Mutating a minibinder against the ribosomal silencing factor RsfS

The target is RsfS from Chloroflexota: MAKARKAAADADRSALDVARRIVELAEDKKAADIVLLDLGGLTTLADYFVVCSGGSERQLDAIANGIVGGMRDEKIRPFGREGTPASHWVLVDFGIVIVHIFTPPEREFYQLEKHWSEAKTVLRVQ

The starting binder is: MSERERRRRKLEKILERIEKLLKELLEKIKERMESSDYTEEAAESLRRIGEVLERMKEDIKEKLQ

In silico complex, binder last:
Amino acid sequence: MAKARKAAADADRSALDVARRIVELAEDKKAADIVLLDLGGLTTLADYFVVCSGGSERQLDAIANGIVGGMRDEKIRPFGREGTPASHWVLVDFGIVIVHIFTPPEREFYQLEKHWSEAKTVLRVQ
Amino acid sequence: MSERERRRRKLEKILERIEKLLKELLEKIKERMESSDYTEEAAESLRRIGEVLERMKEDIKEKLQ
């Protein structure tokens, strides 16, 4: 159930604090067009999406590893990681925050952000 | 119509729109899974991403019921 998914997060940290930290880690790995979306409680499966781009399969891997490694140093581990650089979409599921890392052509194709048009953009980093 | 009823109707319309768009996103994922440009391994990883999004769609659908 949705509550169990959130049990992996540190109880002392807000979902927004976790999401903002993930944005910083993506920036450290030079991810482009980073967007933090507040899902507004529309689903019980996550509170935020972080969406960003990497220019190559190698960079998708570096961004994903940087985020997972950085959050692990802060004692926050994902439920799972789906997708591969070869699929041009890597998803890292932290429960309360889900990270989406695309190459730019696939980001344009899927338009994931459009599906959450009622969500508020909390933060945008070019 | 009460303020509570107005807010509920607005939420329901938003949820219906998101469910429809998630269905469309899942169809785009299937299209890429079937592309000759993708190995079976890459297609399988897209299938797993689709499972995450399918769970979100079902969660939204339950809220509409």
């Amino acid at each position: 159930m949705a509550k169990a998914r959130k049990a992996a997060a540190d109880a002392d940290r807000s979902a927004l604090d976790v999401a903002r930290r993930i944005v910083e880690l993506a920036e450290d790995k030079k991810a482009a067009d980073i967007v933090l979306l507040d899902l507004g409680g529309l689903t019980t499966l996550a509170d935020y999406f972080v969406v960003c781009s990497g220019g190559s399969e190698r960079q998708l891997d570096a961004i994903a590893n940087g985020i997972v490694g950085g959050m692990r140093d802060e004692k926050i581990r994902p439920f799972g990681r789906e997708g591969t650089p070869a699929s041009h979409w890597v998803l890292v599921d932290f429960g309360i925050v889900i990270v989406h890392i695309f190459t730019p052509p696939e980001r344009e194709f899927y338009q994931l952000e459009k599906h959450w048009s009622e969500a508020k953009t909390v933060l945008r980093v070019q | 119509m009460s303020e509570r009823e107005r807010r509920r109707r607005k939420l329901e319309k938003i949820l219906e729109r998101i469910e429809k768009l998630l269905k469309e996103l899942l169809e785009k994922i299937k299209e890429r899974m079937e592309s000759s440009d993708y190995t079976e391994e890459a297609a399988e990883s897209l299938r797993r991403i689709g499972e995450v999004l399918e769970r979100m769609k079902e969660d939204i659908k339950e809220k509409l019921q």

Every structure and outcome here is a computed prediction, and none rests on a measurement.

Candidate 1 applies Ile49Arg to the starting binder, the first incumbent. Ile49, in the binder's second helix, rests on target Glu82, Gly83, Trp89 and Leu91. Does the mutation help or harm binding?

Prediction: It harms binding greatly. No reliable bound arrangement emerges, probably because this largely nonpolar patch cannot accommodate a long, charged side chain.

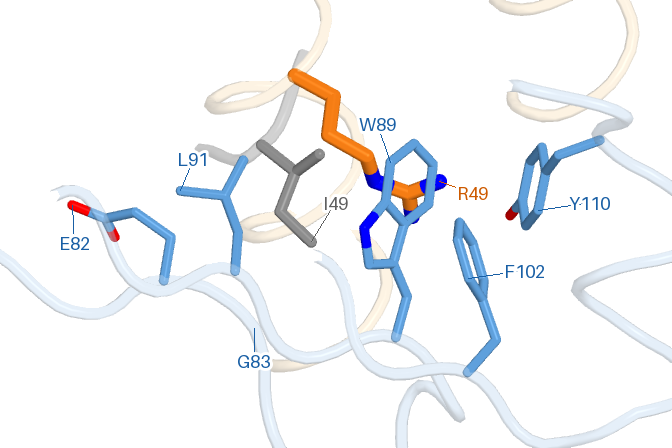
Ile49Arg is overlaid on the incumbent's pose, with the old side chain gray, the new one orange, and target residues including Trp89 and Leu91 blue. Only one of the repeated predictions is pictured each time, with dashes for its possible hydrogen bonds; a bond that most other predictions lack is treated as absent in the text.

Candidate 2 is Leu46Val. Binder Leu46, in the second helix, lies against target Ser87 and Trp89. What word describes the consequence for binding?

Prediction: Decline, and a steep one. Valine only grazes target Ser87 and Tyr110, suggesting that it is too short to reach the tryptophan.

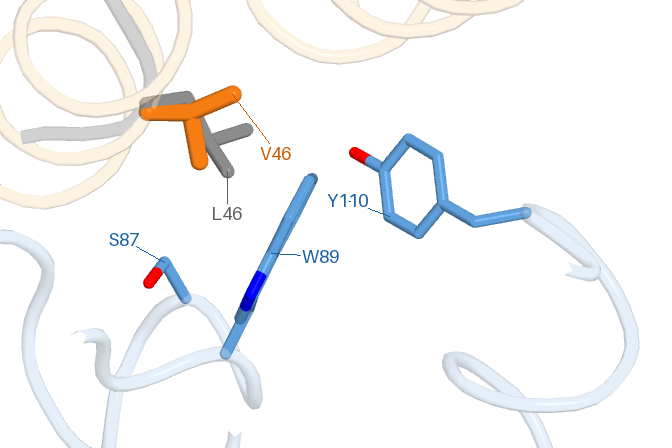
Leu46Val is shown with target Ser87, Trp89 and Tyr110.

Candidate 3 is Leu25Arg. In the binder's first helix, Leu25 touches target Tyr110 and His115. Is affinity enhanced over the incumbent?

Prediction: No, it is greatly diminished. The binder cannot be placed with confidence, perhaps because arginine brings too much length and charge among these rings.

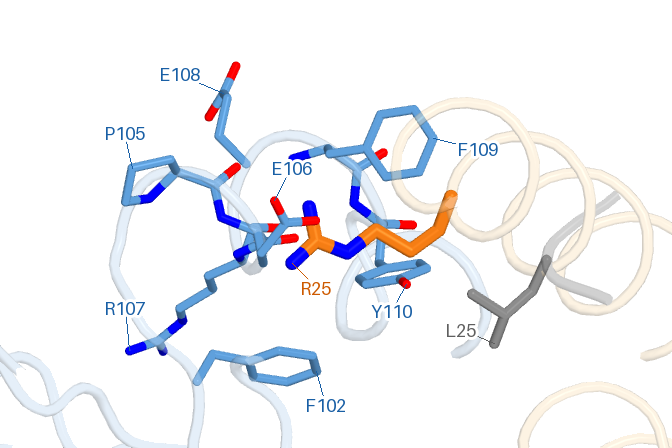
Leu25Arg is overlaid on the incumbent's pose near target Glu106, Phe109 and Tyr110.

Candidate 4 is Arg48Gly. Binder Arg48, in the second helix, leans on target Glu82. Would this variant lose grip on the target?

Prediction: No, its grip would tighten, and it becomes the incumbent. Glycine hardly meets Glu82, but binder Ser45 gains a backbone-to-backbone hydrogen bond with target Gly83 and a hydrogen bond to Thr84. Removing the bulky arginine may let the helix settle closer to this target loop.

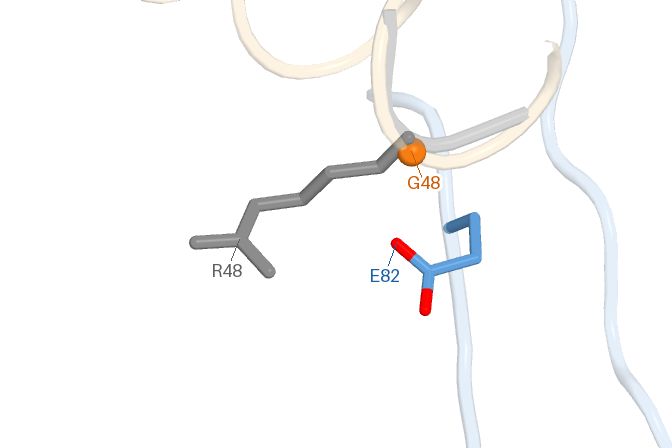
Arg48Gly is shown with target Glu82.

Candidate 5 is Tyr38Glu. Tyr38, in the binder's connecting loop, sits against target Ser87 and hydrogen-bonds to its backbone. How does binding shift, if at all?

Prediction: It shifts sharply downward. Glutamate merely brushes target Ala86, and contacts along the binder's first helix rearrange. Unlike tyrosine, it offers neither a ring nor a hydrogen-bond donor, which may leave the loop unanchored.

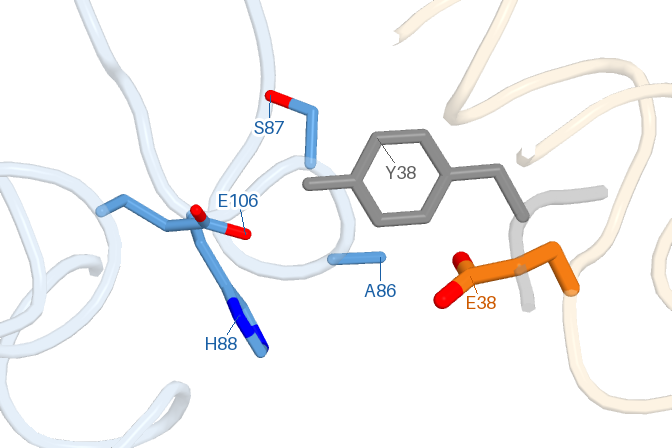
Tyr38Glu appears with target Ala86, Ser87, His88 and Glu106.

Candidate 6 is Lys63Gln. Near the end of the binder's second helix, Lys63 hydrogen-bonds to the backbone of target Gly41 and touches Leu42 and Thr43. Is binding impaired?

Prediction: No, it is roughly preserved, and the incumbent stays. Glutamine bonds to the backbone of target Leu42 instead, apparently an even exchange.

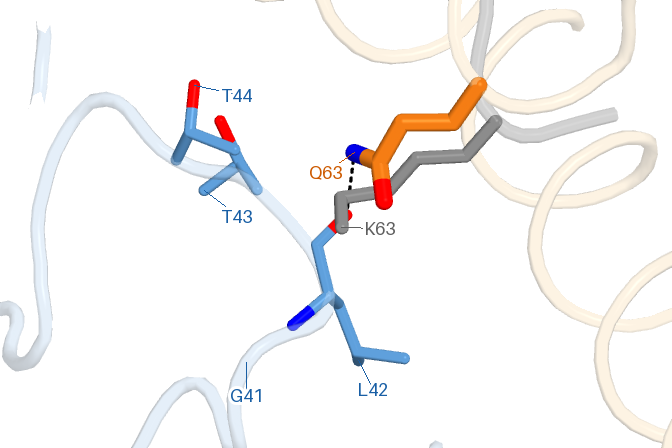
Lys63Gln appears with target Gly41, Leu42, Thr43 and Thr44.

Candidate 7 is Ser45Tyr. Binder Ser45, in the second helix, nestles against target Gly83 and Thr84 and hydrogen-bonds to both. Does the mutation help or harm binding?

Prediction: It harms binding severely. No convincing complex forms, likely because a large ring cannot fit where the backbones approach so closely.

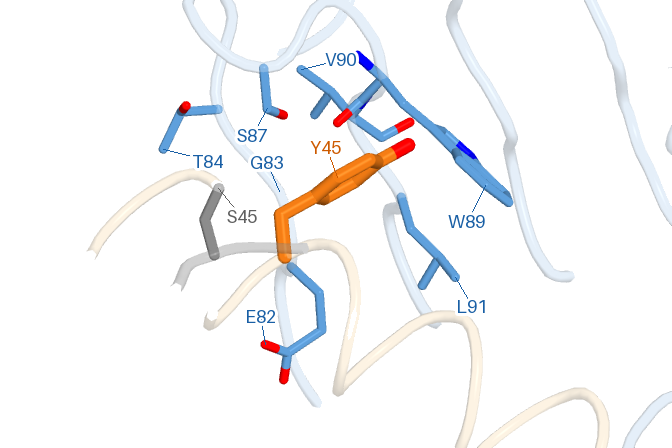
Ser45Tyr is overlaid on the incumbent's pose near target Gly83, Thr84 and Trp89.

Candidate 8 is Ile49Gln, replacing the binder isoleucine that covers target Glu82, Gly83, Trp89 and Leu91. What word sums up the effect on binding?

Prediction: Decline, by a wide margin. The binder's placement becomes uncertain. Glutamine is neutral, so the trouble at this position seems to extend beyond charge to the loss of hydrophobic packing.

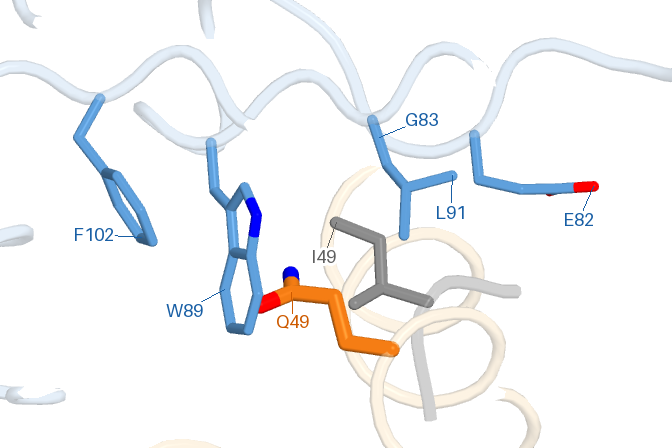
Ile49Gln is overlaid on the incumbent's pose near target Glu82, Trp89 and Leu91.

Candidate 9 is Asp59Leu. In the binder's second helix, Asp59 hydrogen-bonds to target Thr43 and Thr44, including the latter's backbone, and touches Leu45. Does the variant show enhanced affinity?

Prediction: No, affinity is much diminished. No dependable binding mode is found, plausibly because leucine's side chain cannot accept the hydrogen bonds this target loop offers.

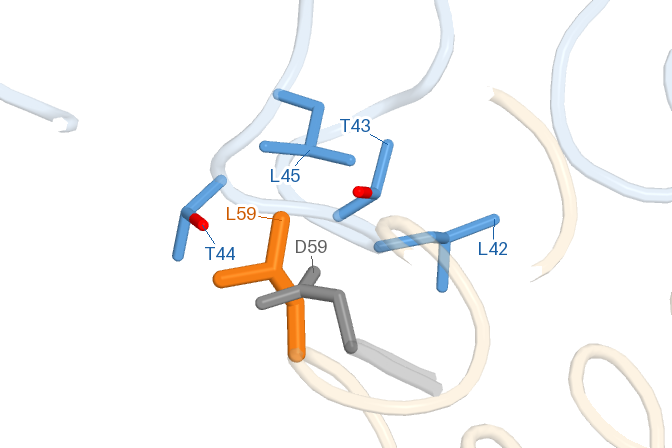
Asp59Leu is overlaid on the incumbent's pose near target Thr43, Thr44 and Leu45.

Candidate 10 is Ile14Trp/Asp59Ser/Lys63Thr. Binder Ile14, in the first helix, touches target Leu42, while Asp59 bonds to the target's Thr43 and Thr44, and Lys63 to its Gly41 backbone. Would the binder lose grip?

Prediction: Yes, its grip would loosen greatly. Tryptophan spreads over target Leu39, Leu42, Trp116 and Ala119. Serine keeps aspartate's hydrogen bonds but loses its packing, and the new threonine finds no lasting partner. The losses may outweigh the larger ring's contacts, though no single mutation can be blamed.

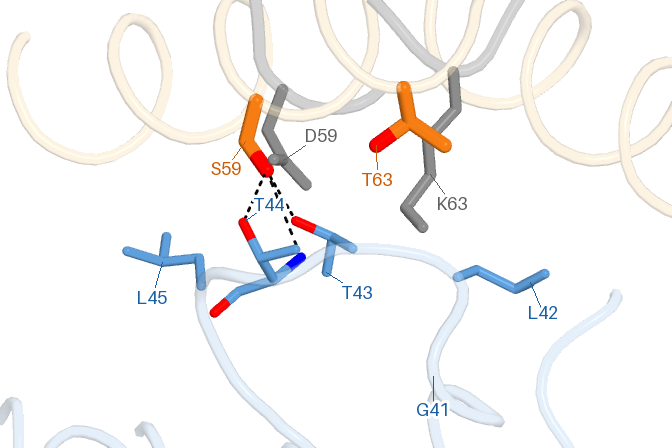
Asp59Ser/Lys63Thr is shown with target Gly41 through Leu45.

Candidate 11 is Leu15Tyr/Arg32Lys/Asp59Glu. In the binder's first helix, Leu15 touches target Leu42, and Arg32 forms a salt bridge with target Glu106 and meets Phe109. Binder Asp59 holds the target's Thr43 and Thr44. Which way, if any, does binding shift?

Prediction: It shifts far downward. Lysine keeps the salt bridge, but neither tyrosine nor glutamate makes steady contact. Glutamate may be too long for the threonine loop, although its effect is not isolated.

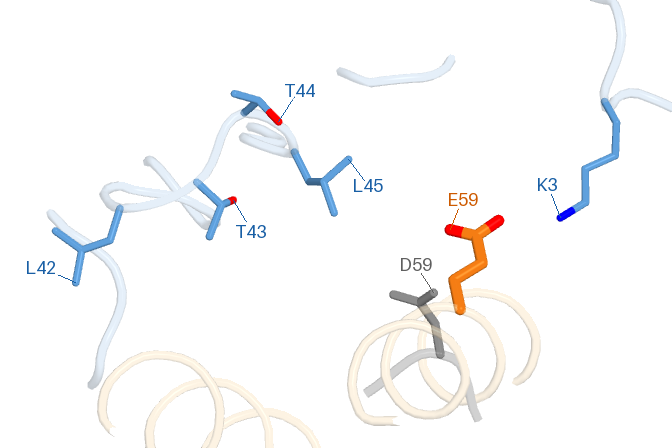
Asp59Glu is shown with target Thr43, Thr44 and Leu45.

Candidate 12 is Ile49Glu, at the binder position that contacts target Glu82, Gly83, Trp89 and Leu91. Is binding impaired?

Prediction: Yes, badly impaired. The binder finds no well-defined seat. Burying a carboxylate against nonpolar residues is probably costly, and target Glu82 may add repulsion.

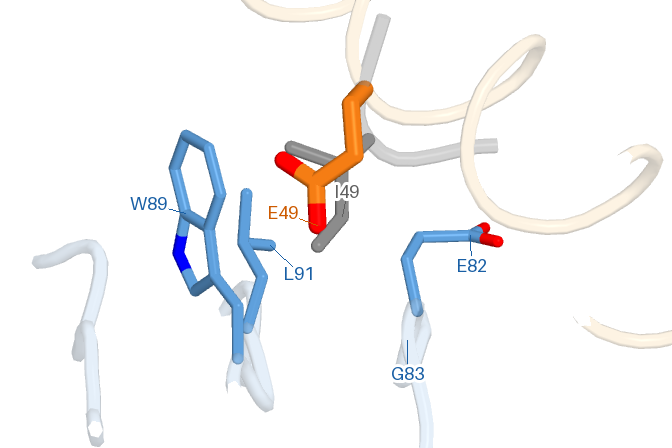
Ile49Glu is overlaid on the incumbent's pose near target Glu82, Gly83, Trp89 and Leu91.

Candidate 13 is Lys28Met. Binder Lys28, in the first helix, lies along target Phe109 and Tyr110 and hydrogen-bonds to the Phe109 backbone. Does the mutation help or harm binding?

Prediction: It does great harm, leaving the complex poorly defined. Methionine can mimic lysine's nonpolar stem but lacks its amino group, suggesting that the charged, hydrogen-bonding tip matters.

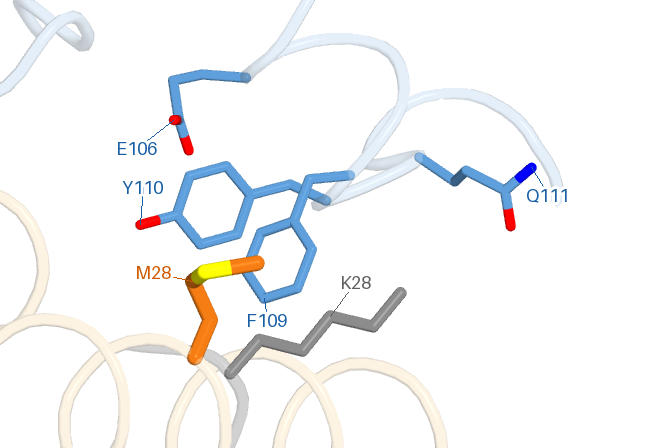
Lys28Met is overlaid on the incumbent's pose near target Phe109 and Tyr110.

Candidate 14 is Leu21Lys. Binder Leu21, in the first helix, rests on target His115. What is the consequence for binding?

Prediction: None to speak of, so the incumbent remains. Lysine still lies against His115, and a hydrogen bond involving the backbone now links them. Its hydrocarbon stem probably stands in for leucine.

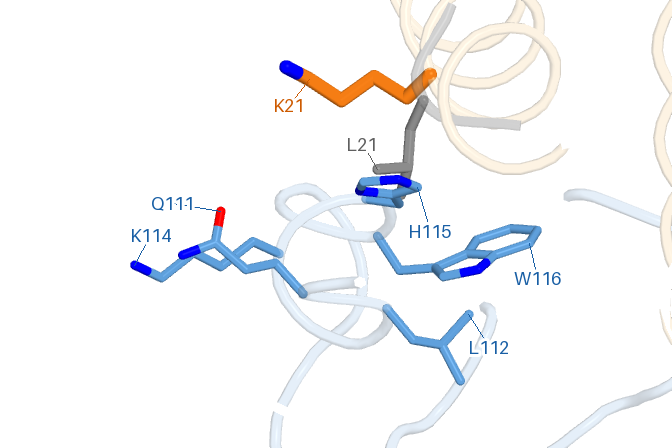
Leu21Lys appears with target Lys114, His115 and Trp116.

Candidate 15 is Leu46His, replacing the binder leucine that sits against target Ser87 and Trp89. Is affinity enhanced relative to the incumbent?

Prediction: No, it is strongly diminished. Histidine keeps those neighbors and hydrogen-bonds to target Ser87 and Tyr110, but binder Tyr38, Ala42 and Ser45 each lose an interaction with the target. The polar ring may gain its own bonds by unsettling the surrounding fit.

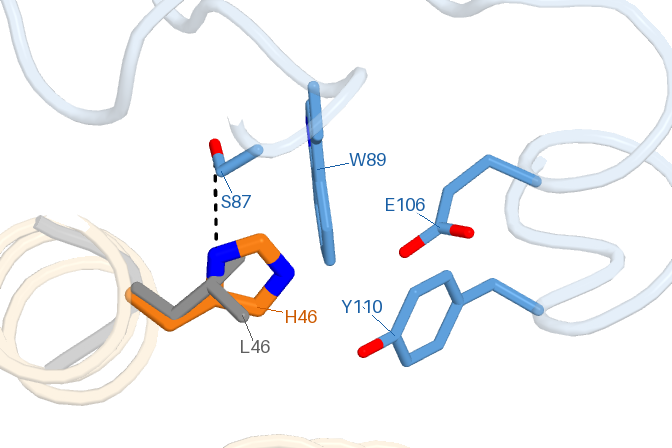
Leu46His appears with target Ser87, Trp89, Glu106 and Tyr110.

Candidate 16 is Lys20Glu/Met56Phe/Lys63Gln. Binder Lys20, in the first helix, has no stable target contact. Met56, in the second, touches target Thr43, Leu45, Phe49 and Trp116, and binder Lys63 bonds to the target's Gly41 backbone. Would this variant lose grip?

Prediction: No, its grip would tighten, and all three mutations enter the incumbent. Phenylalanine keeps methionine's partners and adds target Ala46, glutamine bonds to the target's Leu42 backbone, and glutamate stays off the interface. Since Lys63Gln alone changes little, fuller packing by the ring is a plausible cause, but its share cannot be separated from the others.

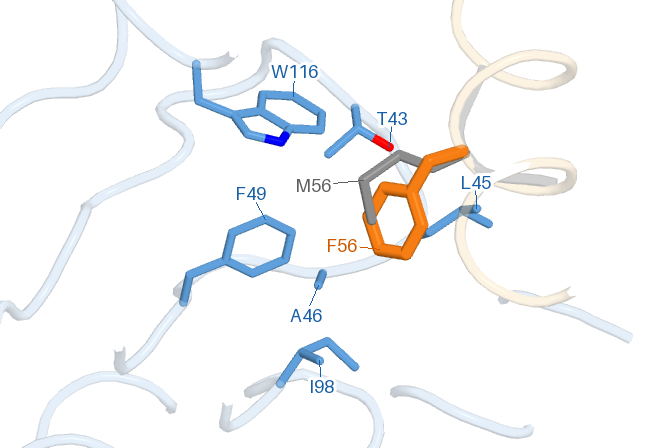
Met56Phe is shown with target Leu45, Ala46, Phe49 and Trp116.

Candidate 17 is Arg32Glu/Arg55Val/Phe56Tyr. Binder Arg32 pairs with target Glu106 and touches Phe109 and Tyr110. In the binder's second helix, Arg55 skims target Leu45, and Phe56 fills the pocket around target Ala46, Phe49 and Trp116. How does binding shift, if at all?

Prediction: It shifts steeply downward. The binder changes position, with glutamate out of steady contact, valine against target Leu45, and tyrosine parted from Ala46 and Trp116. Repulsion from Glu106 and a hydroxyl in a nonpolar pocket could both contribute.

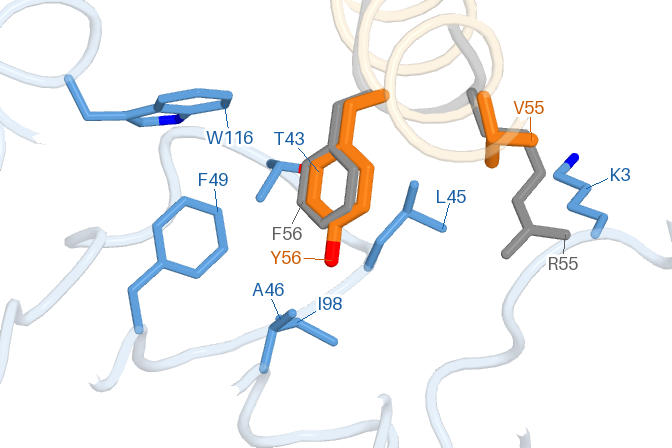
Arg55Val/Phe56Tyr is shown with target Leu45, Ala46, Phe49 and Trp116.

Candidate 18 is Glu24Leu. Binder Glu24, in the first helix, has no persistent partner on the target. Is binding impaired?

Prediction: No, it is essentially preserved, and the incumbent stays. Leucine also remains clear of the target, which likely explains the indifference.

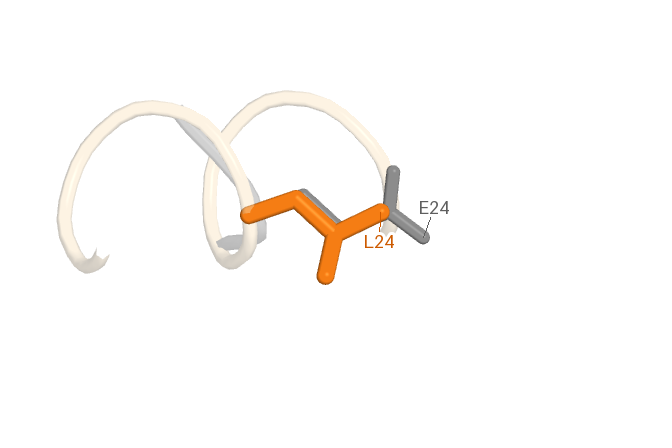
Glu24Leu is shown with no target residue near enough to draw.

Candidate 19 is Leu25Val. In the incumbent, binder Leu25 touches target Trp89, Tyr110 and His115. Does the mutation help or harm binding?

Prediction: It helps, and the mutation is kept. Valine sits against target Trp89 and Leu112. Binder Arg17 and Ile18 now reach target His115 as binder Leu21 releases it, and Arg17 gains a salt bridge with target Glu118. A smaller side chain that is still nonpolar may let the first helix seat better.

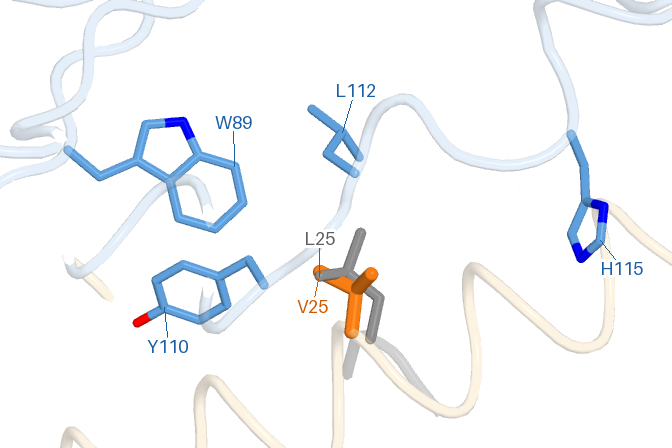
Leu25Val appears with target Trp89, Tyr110, Leu112 and His115.

The best design overall carries Lys20Glu/Leu25Val/Arg48Gly/Met56Phe/Lys63Gln. It is predicted to bind far better than the starting binder, and its interface is modelled with confidence.

Its sequence is: MSERERRRRKLEKILERIEELLKEVLEKIKERMESSDYTEEAAESLRGIGEVLERFKEDIKEQLQ

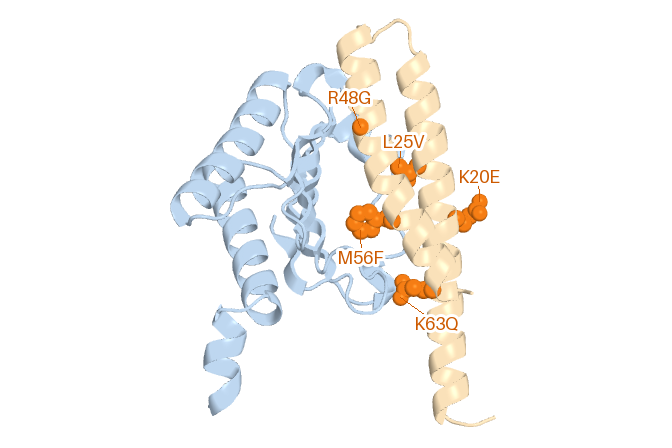
The whole final complex shows the target in pale blue and the binder in pale orange, with side chains that differ from the start as orange spheres.

Against this target, the predictions favor a hydrophobic core of carefully sized side chains. Binder Val25, Leu46 and Ile49 gather around target Trp89, joined by the unmutated Ile29 and Leu53. Binder Phe56, adopted alongside other mutations, occupies the pocket by target Leu45 and Phe49. Beside the target's Gly83 loop, small residues are favored at binder positions 45 and 48.

Around that core, the predictions favor keeping specific polar anchors: binder Lys28 to the backbone of target Phe109, Tyr38 to the backbone of target Ser87, and Asp59 to target Thr43 and Thr44. A positive charge at binder position 32, facing target Glu106, also seems suitable, though it is never varied alone. Binder positions 21, 24 and 63 tolerate the single substitutions tried.

The predictions argue against polar or charged residues at binder position 49, arginine at 25, valine or histidine at 46, a bulky ring at 45, and stripping the anchors of their hydrogen bonds. Added contacts at one position appear worthwhile only when the rest of the interface still fits.